The target is a bacterial pyridoxamine 5'-phosphate oxidase family protein.

Target sequence: MEVTTFSDMQAEFLVRVNQAVYCNMATVDRHNRPRSRVMHPVWEGSTGWVISWPETPKFRHLAHNPQVSLAYLADPYKPVYVDATAEWLTDRAEQMRVWDYYKTVPPPMGFDPEPHYGSIDHHHFGLLRLIPWRIELYTLNGESVIWRQTSG

Starting nanobody, numbered sequentially along the chain: EVQLVESGGGLVQPGGSLRLSCAASGRGFSTYDMGWFRQAPGKGRELVASIEKDGDDTYYPDSVEGRFTISRDNAKRMVYLQMNSLRAEDTAVYYCAAFKEWGGLVIFYYWGQGTQVTVSS

All structures and binding effects described here are computed, not measured.

The first round mutates the binder's glycine 104 to tyrosine. This CDR3 glycine hydrogen-bonds through its backbone to the target's Ser52. Here the mutation sharply lowers predicted binding. The tyrosine reaches the target's His40, Phe111 and His116 and forms hydrogen bonds with His116 and Tyr117, but the Ser52 bond is gone. Framework contacts with the target's Trp53 and His123 also disappear, suggesting that making room for the ring shifts the whole binder.

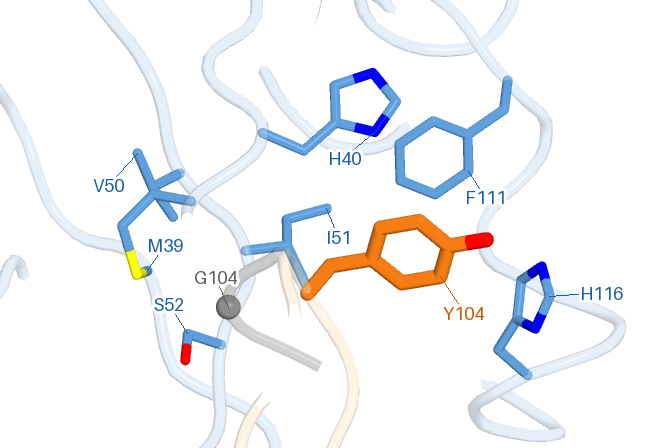
Glycine 104 to tyrosine, with the old residue in gray, the new in orange and target residues, including His40, Ser52, Phe111 and His116, in blue. Throughout, dashed lines are the polar contacts of just the one model drawn; only those that persist from model to model count as bonds in the text.

Round two combines glutamate 52 to tyrosine with glycine 104 to leucine. Glu52, in CDR2, forms a salt bridge with the target's Arg35 and rests on Pro57, while the glycine holds Ser52. With both in place, the binder is predicted to underperform the incumbent, still the starting design. The tyrosine exchanges the salt bridge for a bond to the backbone of target Lys58, and the leucine leaves Ser52 for Phe111, His116 and Tyr117. Either loss could be responsible.

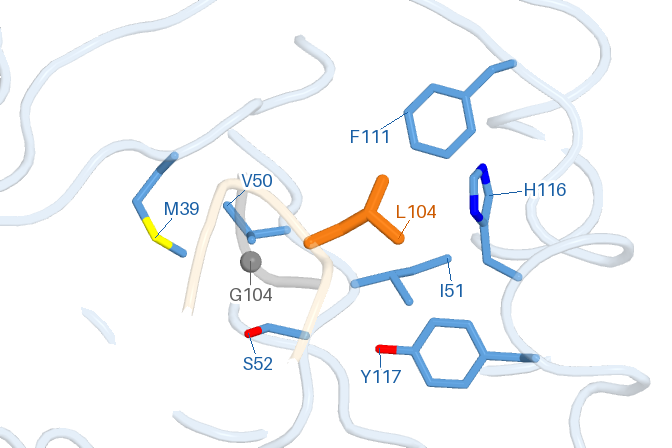
Glycine 104 to leucine, near the target's Ser52, Phe111, His116 and Tyr117.

Round three changes the same Ser52 partner, glycine 104, to glutamate. Relative to the incumbent, this makes the modelled interaction weaker. The glutamate lies against the target's Phe111, and its backbone again bonds to Tyr117 in place of Ser52. An aromatic neighbourhood suits a carboxylate poorly, but since uncharged residues make the same switch, the altered backbone bonding is the likelier common cause.

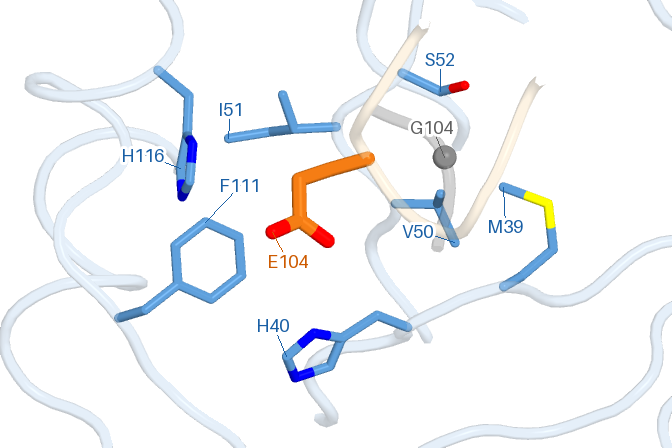
Glycine 104 to glutamate, near the target's Ser52, Phe111 and His116.

Round four moves one residue along CDR3, taking glycine 103 to alanine. The glycine shares a main-chain hydrogen bond with the target's Val38. Here the mutation raises predicted binding, and this design becomes the incumbent. The Val38 bond goes, but the new methyl group settles against the target's Tyr22 and Met39, probably filling a small hydrophobic recess. Farther away, the binder's Tyr60 and Asp62 engage target Arg60, which may also help.

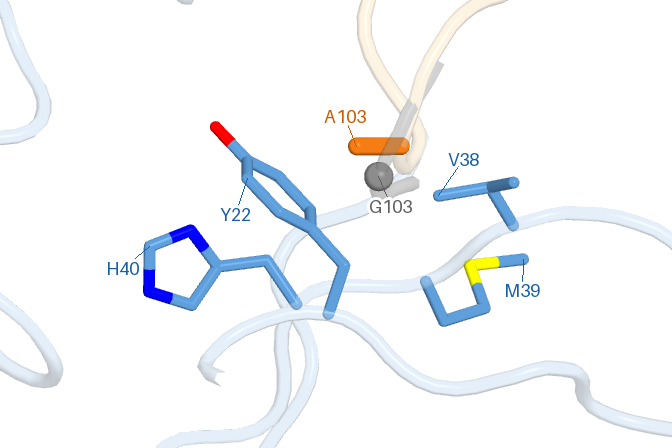
Glycine 103 to alanine, among the target's Tyr22, Val38, Met39 and His40.

Round five changes threonine 58 to serine, at a CDR2 position with no lasting target contact. With serine in place, the binder roughly matches the incumbent in predicted binding. The serine does not engage the target either, so the missing methyl presumably matters little. The salt bridge from binder Asp62 to target Arg60 lapses at no evident cost, and the incumbent keeps its threonine.

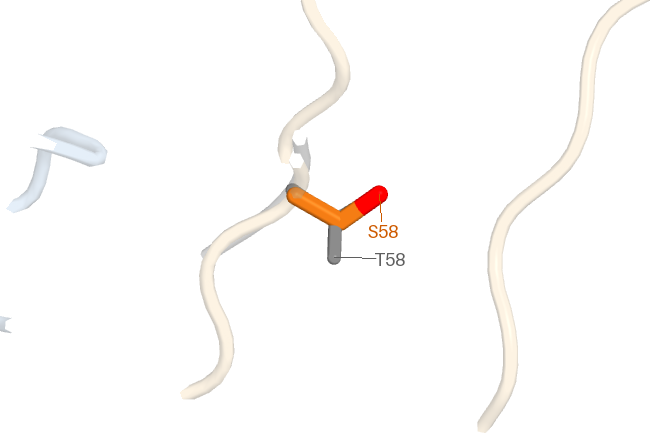
Threonine 58 to serine, with no target residue near enough to show.

Round six pairs tyrosine 59 to glycine with leucine 105 to valine. The CDR2 tyrosine lies across the target's Glu55, Thr56, Phe59 and Arg60, and the CDR3 leucine meets His116 and Tyr117. Relative to the incumbent, the pair makes the computed interaction stronger, and both are carried forward with Ala103. The valine keeps the leucine's partners, while the glycine only grazes target Glu55 and Pro57. Some contacts with target Trp53 and Arg60 are lost, but the binder's Glu46 now meets target His123, and its Leu47 rests on and hydrogen-bonds to target His124. Removing the ring may let the framework settle closer, though this round cannot apportion credit.

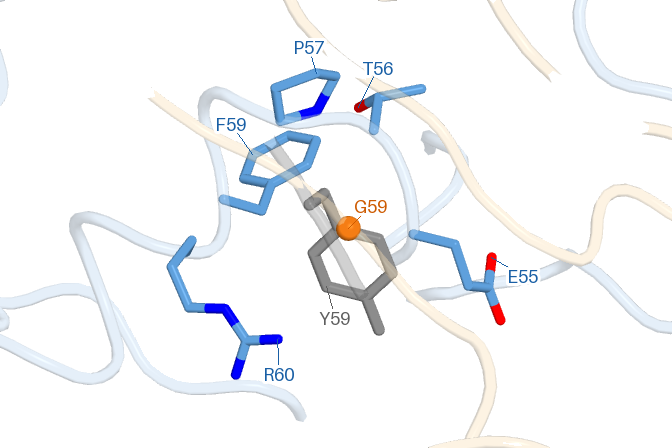
Tyrosine 59 to glycine, beside the target's Glu55, Thr56, Pro57, Phe59 and Arg60.

Round seven brings aspartate 56 to asparagine and phenylalanine 108 to histidine. The CDR2 aspartate bonds through its backbone to the target's Arg30, and the CDR3 phenylalanine leans on target Trp53. Here the pair lowers predicted binding by a wide margin. The asparagine merely brushes target Arg33, the histidine finds no stable partner, and the newly gained framework contacts vanish. Losing a hydrophobic ring against Trp53 is a plausible cause, but the two mutations are confounded.

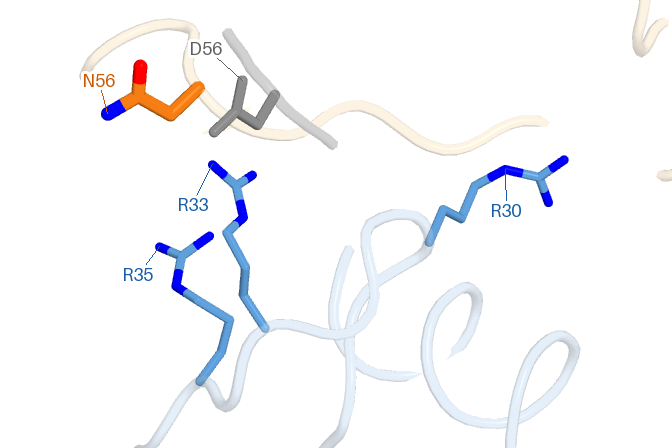
Aspartate 56 to asparagine, near the target's Arg30, Arg33 and Arg35.

Round eight mutates the binder's glycine 104, still bonded to target Ser52, to proline. With proline in place, the binder is predicted to fall far short of the incumbent. The ring touches the target's Ile51 and Phe111, and the backbone bond moves to Tyr117, which loses its bond to binder Ala103. Proline has no amide hydrogen and little torsional freedom, so it probably cannot reproduce the glycine's geometry.

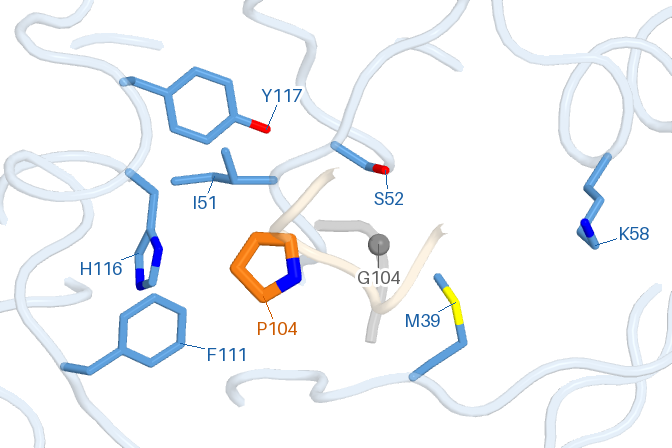
Glycine 104 to proline, near the target's Ile51, Ser52, Phe111 and Tyr117.

Round nine takes the binder's glycine 59 to leucine and alanine 103 to aspartate. The glycine skims the target's Glu55 and Pro57; the alanine sits against Tyr22 and Met39 and bonds to Tyr117. Relative to the incumbent, these mutations make the modelled interaction much weaker. The aspartate hydrogen-bonds to the target's His40, His116 and Tyr117 but abandons the hydrophobic recess, and those bonds may not repay the cost of desolvating a charge. The leucine occupies much of the former tyrosine's place, and the framework contacts from round six are lost. Both could contribute.

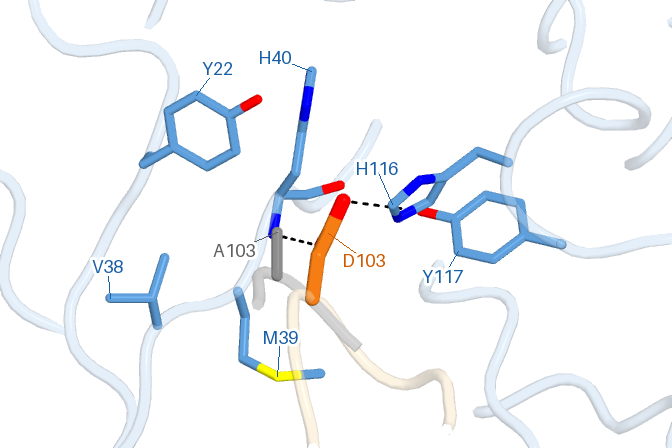
Alanine 103 to aspartate, among the target's Tyr22, Met39, His40, His116 and Tyr117.

Round ten changes the binder's glycine 59 to arginine and phenylalanine 108 to tyrosine, replacing residues that lightly touch target Glu55 and Pro57 and rest on Trp53, respectively. Here the combination greatly lowers predicted binding. The arginine stretches over the target's Pro54, Glu55, Phe59 and Arg60, while the tyrosine keeps Trp53 and adds His124 and a bond to Glu55. However, binder Leu47 loses its bond to target His124, and binder Asp57 its salt bridge to target Arg35. Added bulk at either site may push existing partners apart.

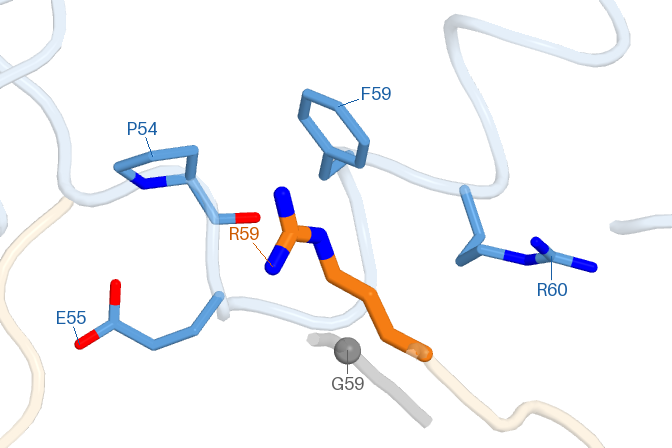
Glycine 59 to arginine, beside the target's Pro54, Glu55, Phe59 and Arg60.

Round eleven repeats glycine 104 to tyrosine on the current incumbent, again replacing the partner of target Ser52. With tyrosine in place, the binder is expected to underperform the incumbent. The ring finds the target's His40, Phe111 and His116 as before. Its backbone bonds to target Tyr117, while the binder's Ala103 and Val105 both lose hold of that residue, so the new contacts seem to come at the neighbours' expense.

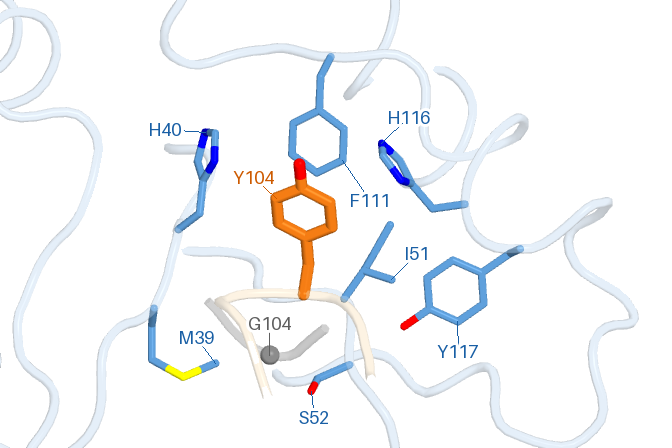
Glycine 104 to tyrosine, near the target's His40, Phe111, His116 and Tyr117.

Round twelve makes the mutation of aspartate 56 to asparagine alone, at the binder residue whose backbone bonds to target Arg30. Relative to the incumbent, the predicted interaction is neither clearly stronger nor weaker, and the aspartate stays. Asparagine keeps the backbone bond, so the charge appears dispensable. That points to His108, alone or in combination, as the likely problem in round seven.

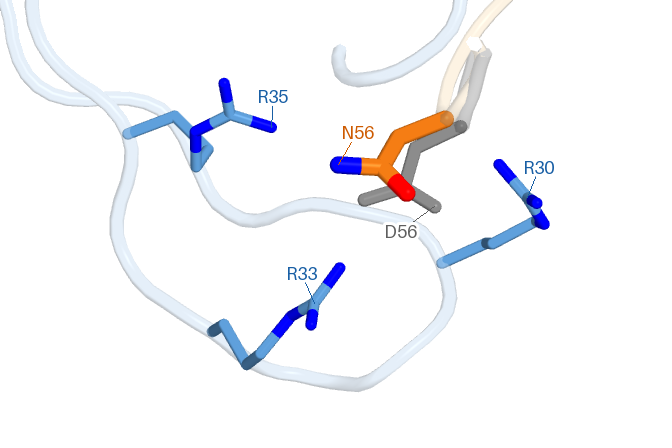
Aspartate 56 to asparagine, with the target's Arg30, Arg33 and Arg35.

Round thirteen changes the binder's alanine 103, nestled against target Tyr22 and Met39 and bonded to Tyr117, to asparagine. Here the mutation lowers computed binding steeply. The asparagine retains all these contacts and adds a bond to the backbone of target His40, so the local contacts do not explain the drop. A larger, polar group may fit the recess poorly and displace the binder, which would agree with CDR2 losing contacts to target Pro57 and Arg35.

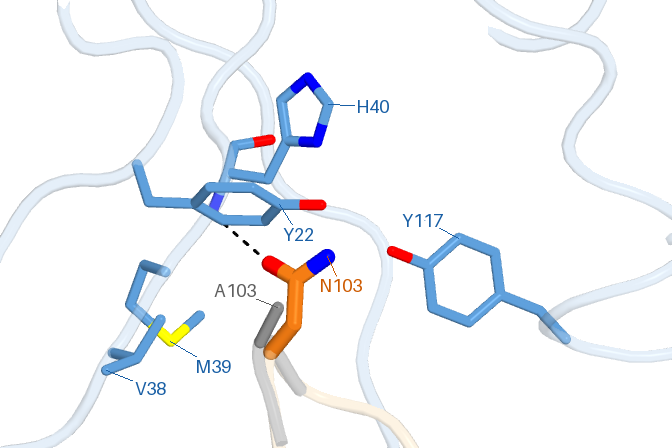
Alanine 103 to asparagine, among the target's Tyr22, Met39, His40 and Tyr117.

Round fourteen mutates isoleucine 51 to phenylalanine, at a CDR2 position that only grazes the target's Pro57. With phenylalanine in place, the binder is predicted to underperform the incumbent. The ring makes the same glancing contact, while binder Asp57 slips off target Pro57 and binder Glu101 gains a bond to target Ser52. These changes offer no clear explanation; the larger residue may disturb the nanobody's own packing.

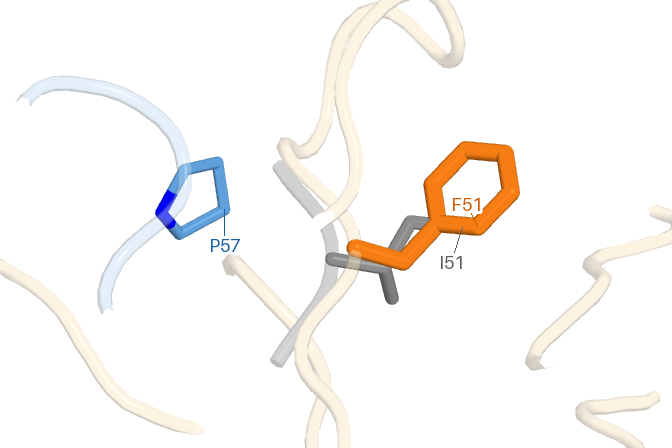
Isoleucine 51 to phenylalanine, near the target's Pro57.

Round fifteen takes the binder's glycine 104, with its bond to target Ser52, to methionine. Relative to the incumbent, this makes the modelled interaction far weaker. The methionine lies along the target's Phe111, His116 and Tyr117, but the Ser52 bond breaks and the binder's Ala103 and Val105 again lose Tyr117. Even a flexible side chain appears to unseat this loop.

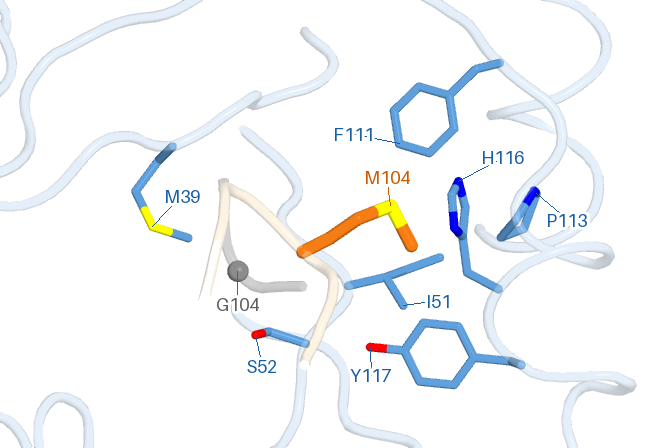
Glycine 104 to methionine, near the target's Ser52, Phe111, His116 and Tyr117.

Round sixteen returns the binder's glycine 59, in faint contact with target Glu55 and Pro57, to tyrosine. Here the mutation lowers predicted binding. The ring regains the target's Glu55, Thr56, Phe59 and Arg60, but the binder's Glu46 and Leu47 let go of target His123 and His124. Because Val105 stays, this isolates a benefit of glycine over tyrosine. Leucine, arginine and tyrosine at this position all accompany loss of the His124 hydrogen bond, supporting the idea that bulk here holds the framework away.

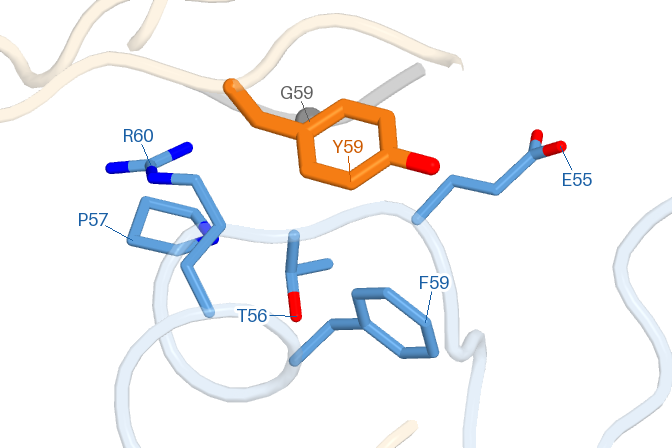
Glycine 59 to tyrosine, beside the target's Glu55, Thr56, Pro57, Phe59 and Arg60.

The best design is therefore the one from round six, carrying tyrosine 59 to glycine, glycine 103 to alanine and leucine 105 to valine. It is predicted to bind far better than the start, and its interface is modelled with confidence.

Final sequence: EVQLVESGGGLVQPGGSLRLSCAASGRGFSTYDMGWFRQAPGKGRELVASIEKDGDDTGYPDSVEGRFTISRDNAKRMVYLQMNSLRAEDTAVYYCAAFKEWAGVVIFYYWGQGTQVTVSS

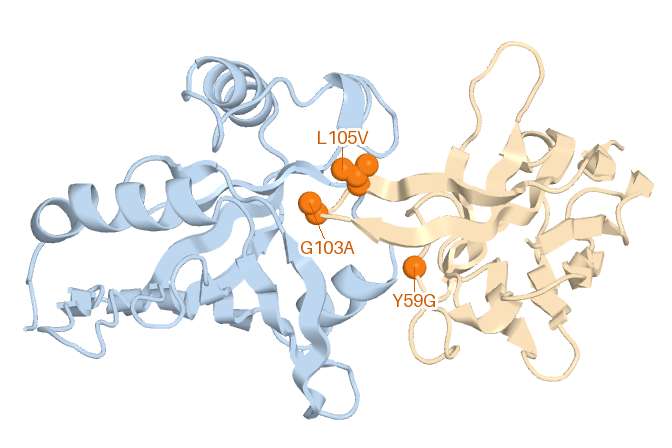
The final complex, with the target pale blue, the binder pale orange and the side chains that differ from the start as orange spheres.

For this target, the predictions favor a closely fitted CDR3 with small residues at its center. Binder position 103 does best with alanine against target Tyr22 and Met39, and position 104 with glycine bonded to target Ser52. Hydrophobic binder residues flank them: Trp102 on target Val38, Val105 on target His116 and Tyr117, and Val106 and Phe108 joining framework Phe37 around target Trp53. Phe108 looks worth keeping, although it is never varied alone, and valine has no demonstrated advantage over leucine at 105.

Outside CDR3, the favored model sets the binder's acidic Glu52 and Asp57 against target Arg35, with Asp57 also reaching Arg30, while position 56 accepts a neutral amide. Glycine is preferred at binder position 59, apparently letting Glu46 and Leu47 reach target His123 and His124. The predictions disfavor bulk at binder positions 51 and 59, larger polar residues at 103, and every replacement tried at 104, even where the new side chain touches more of the target.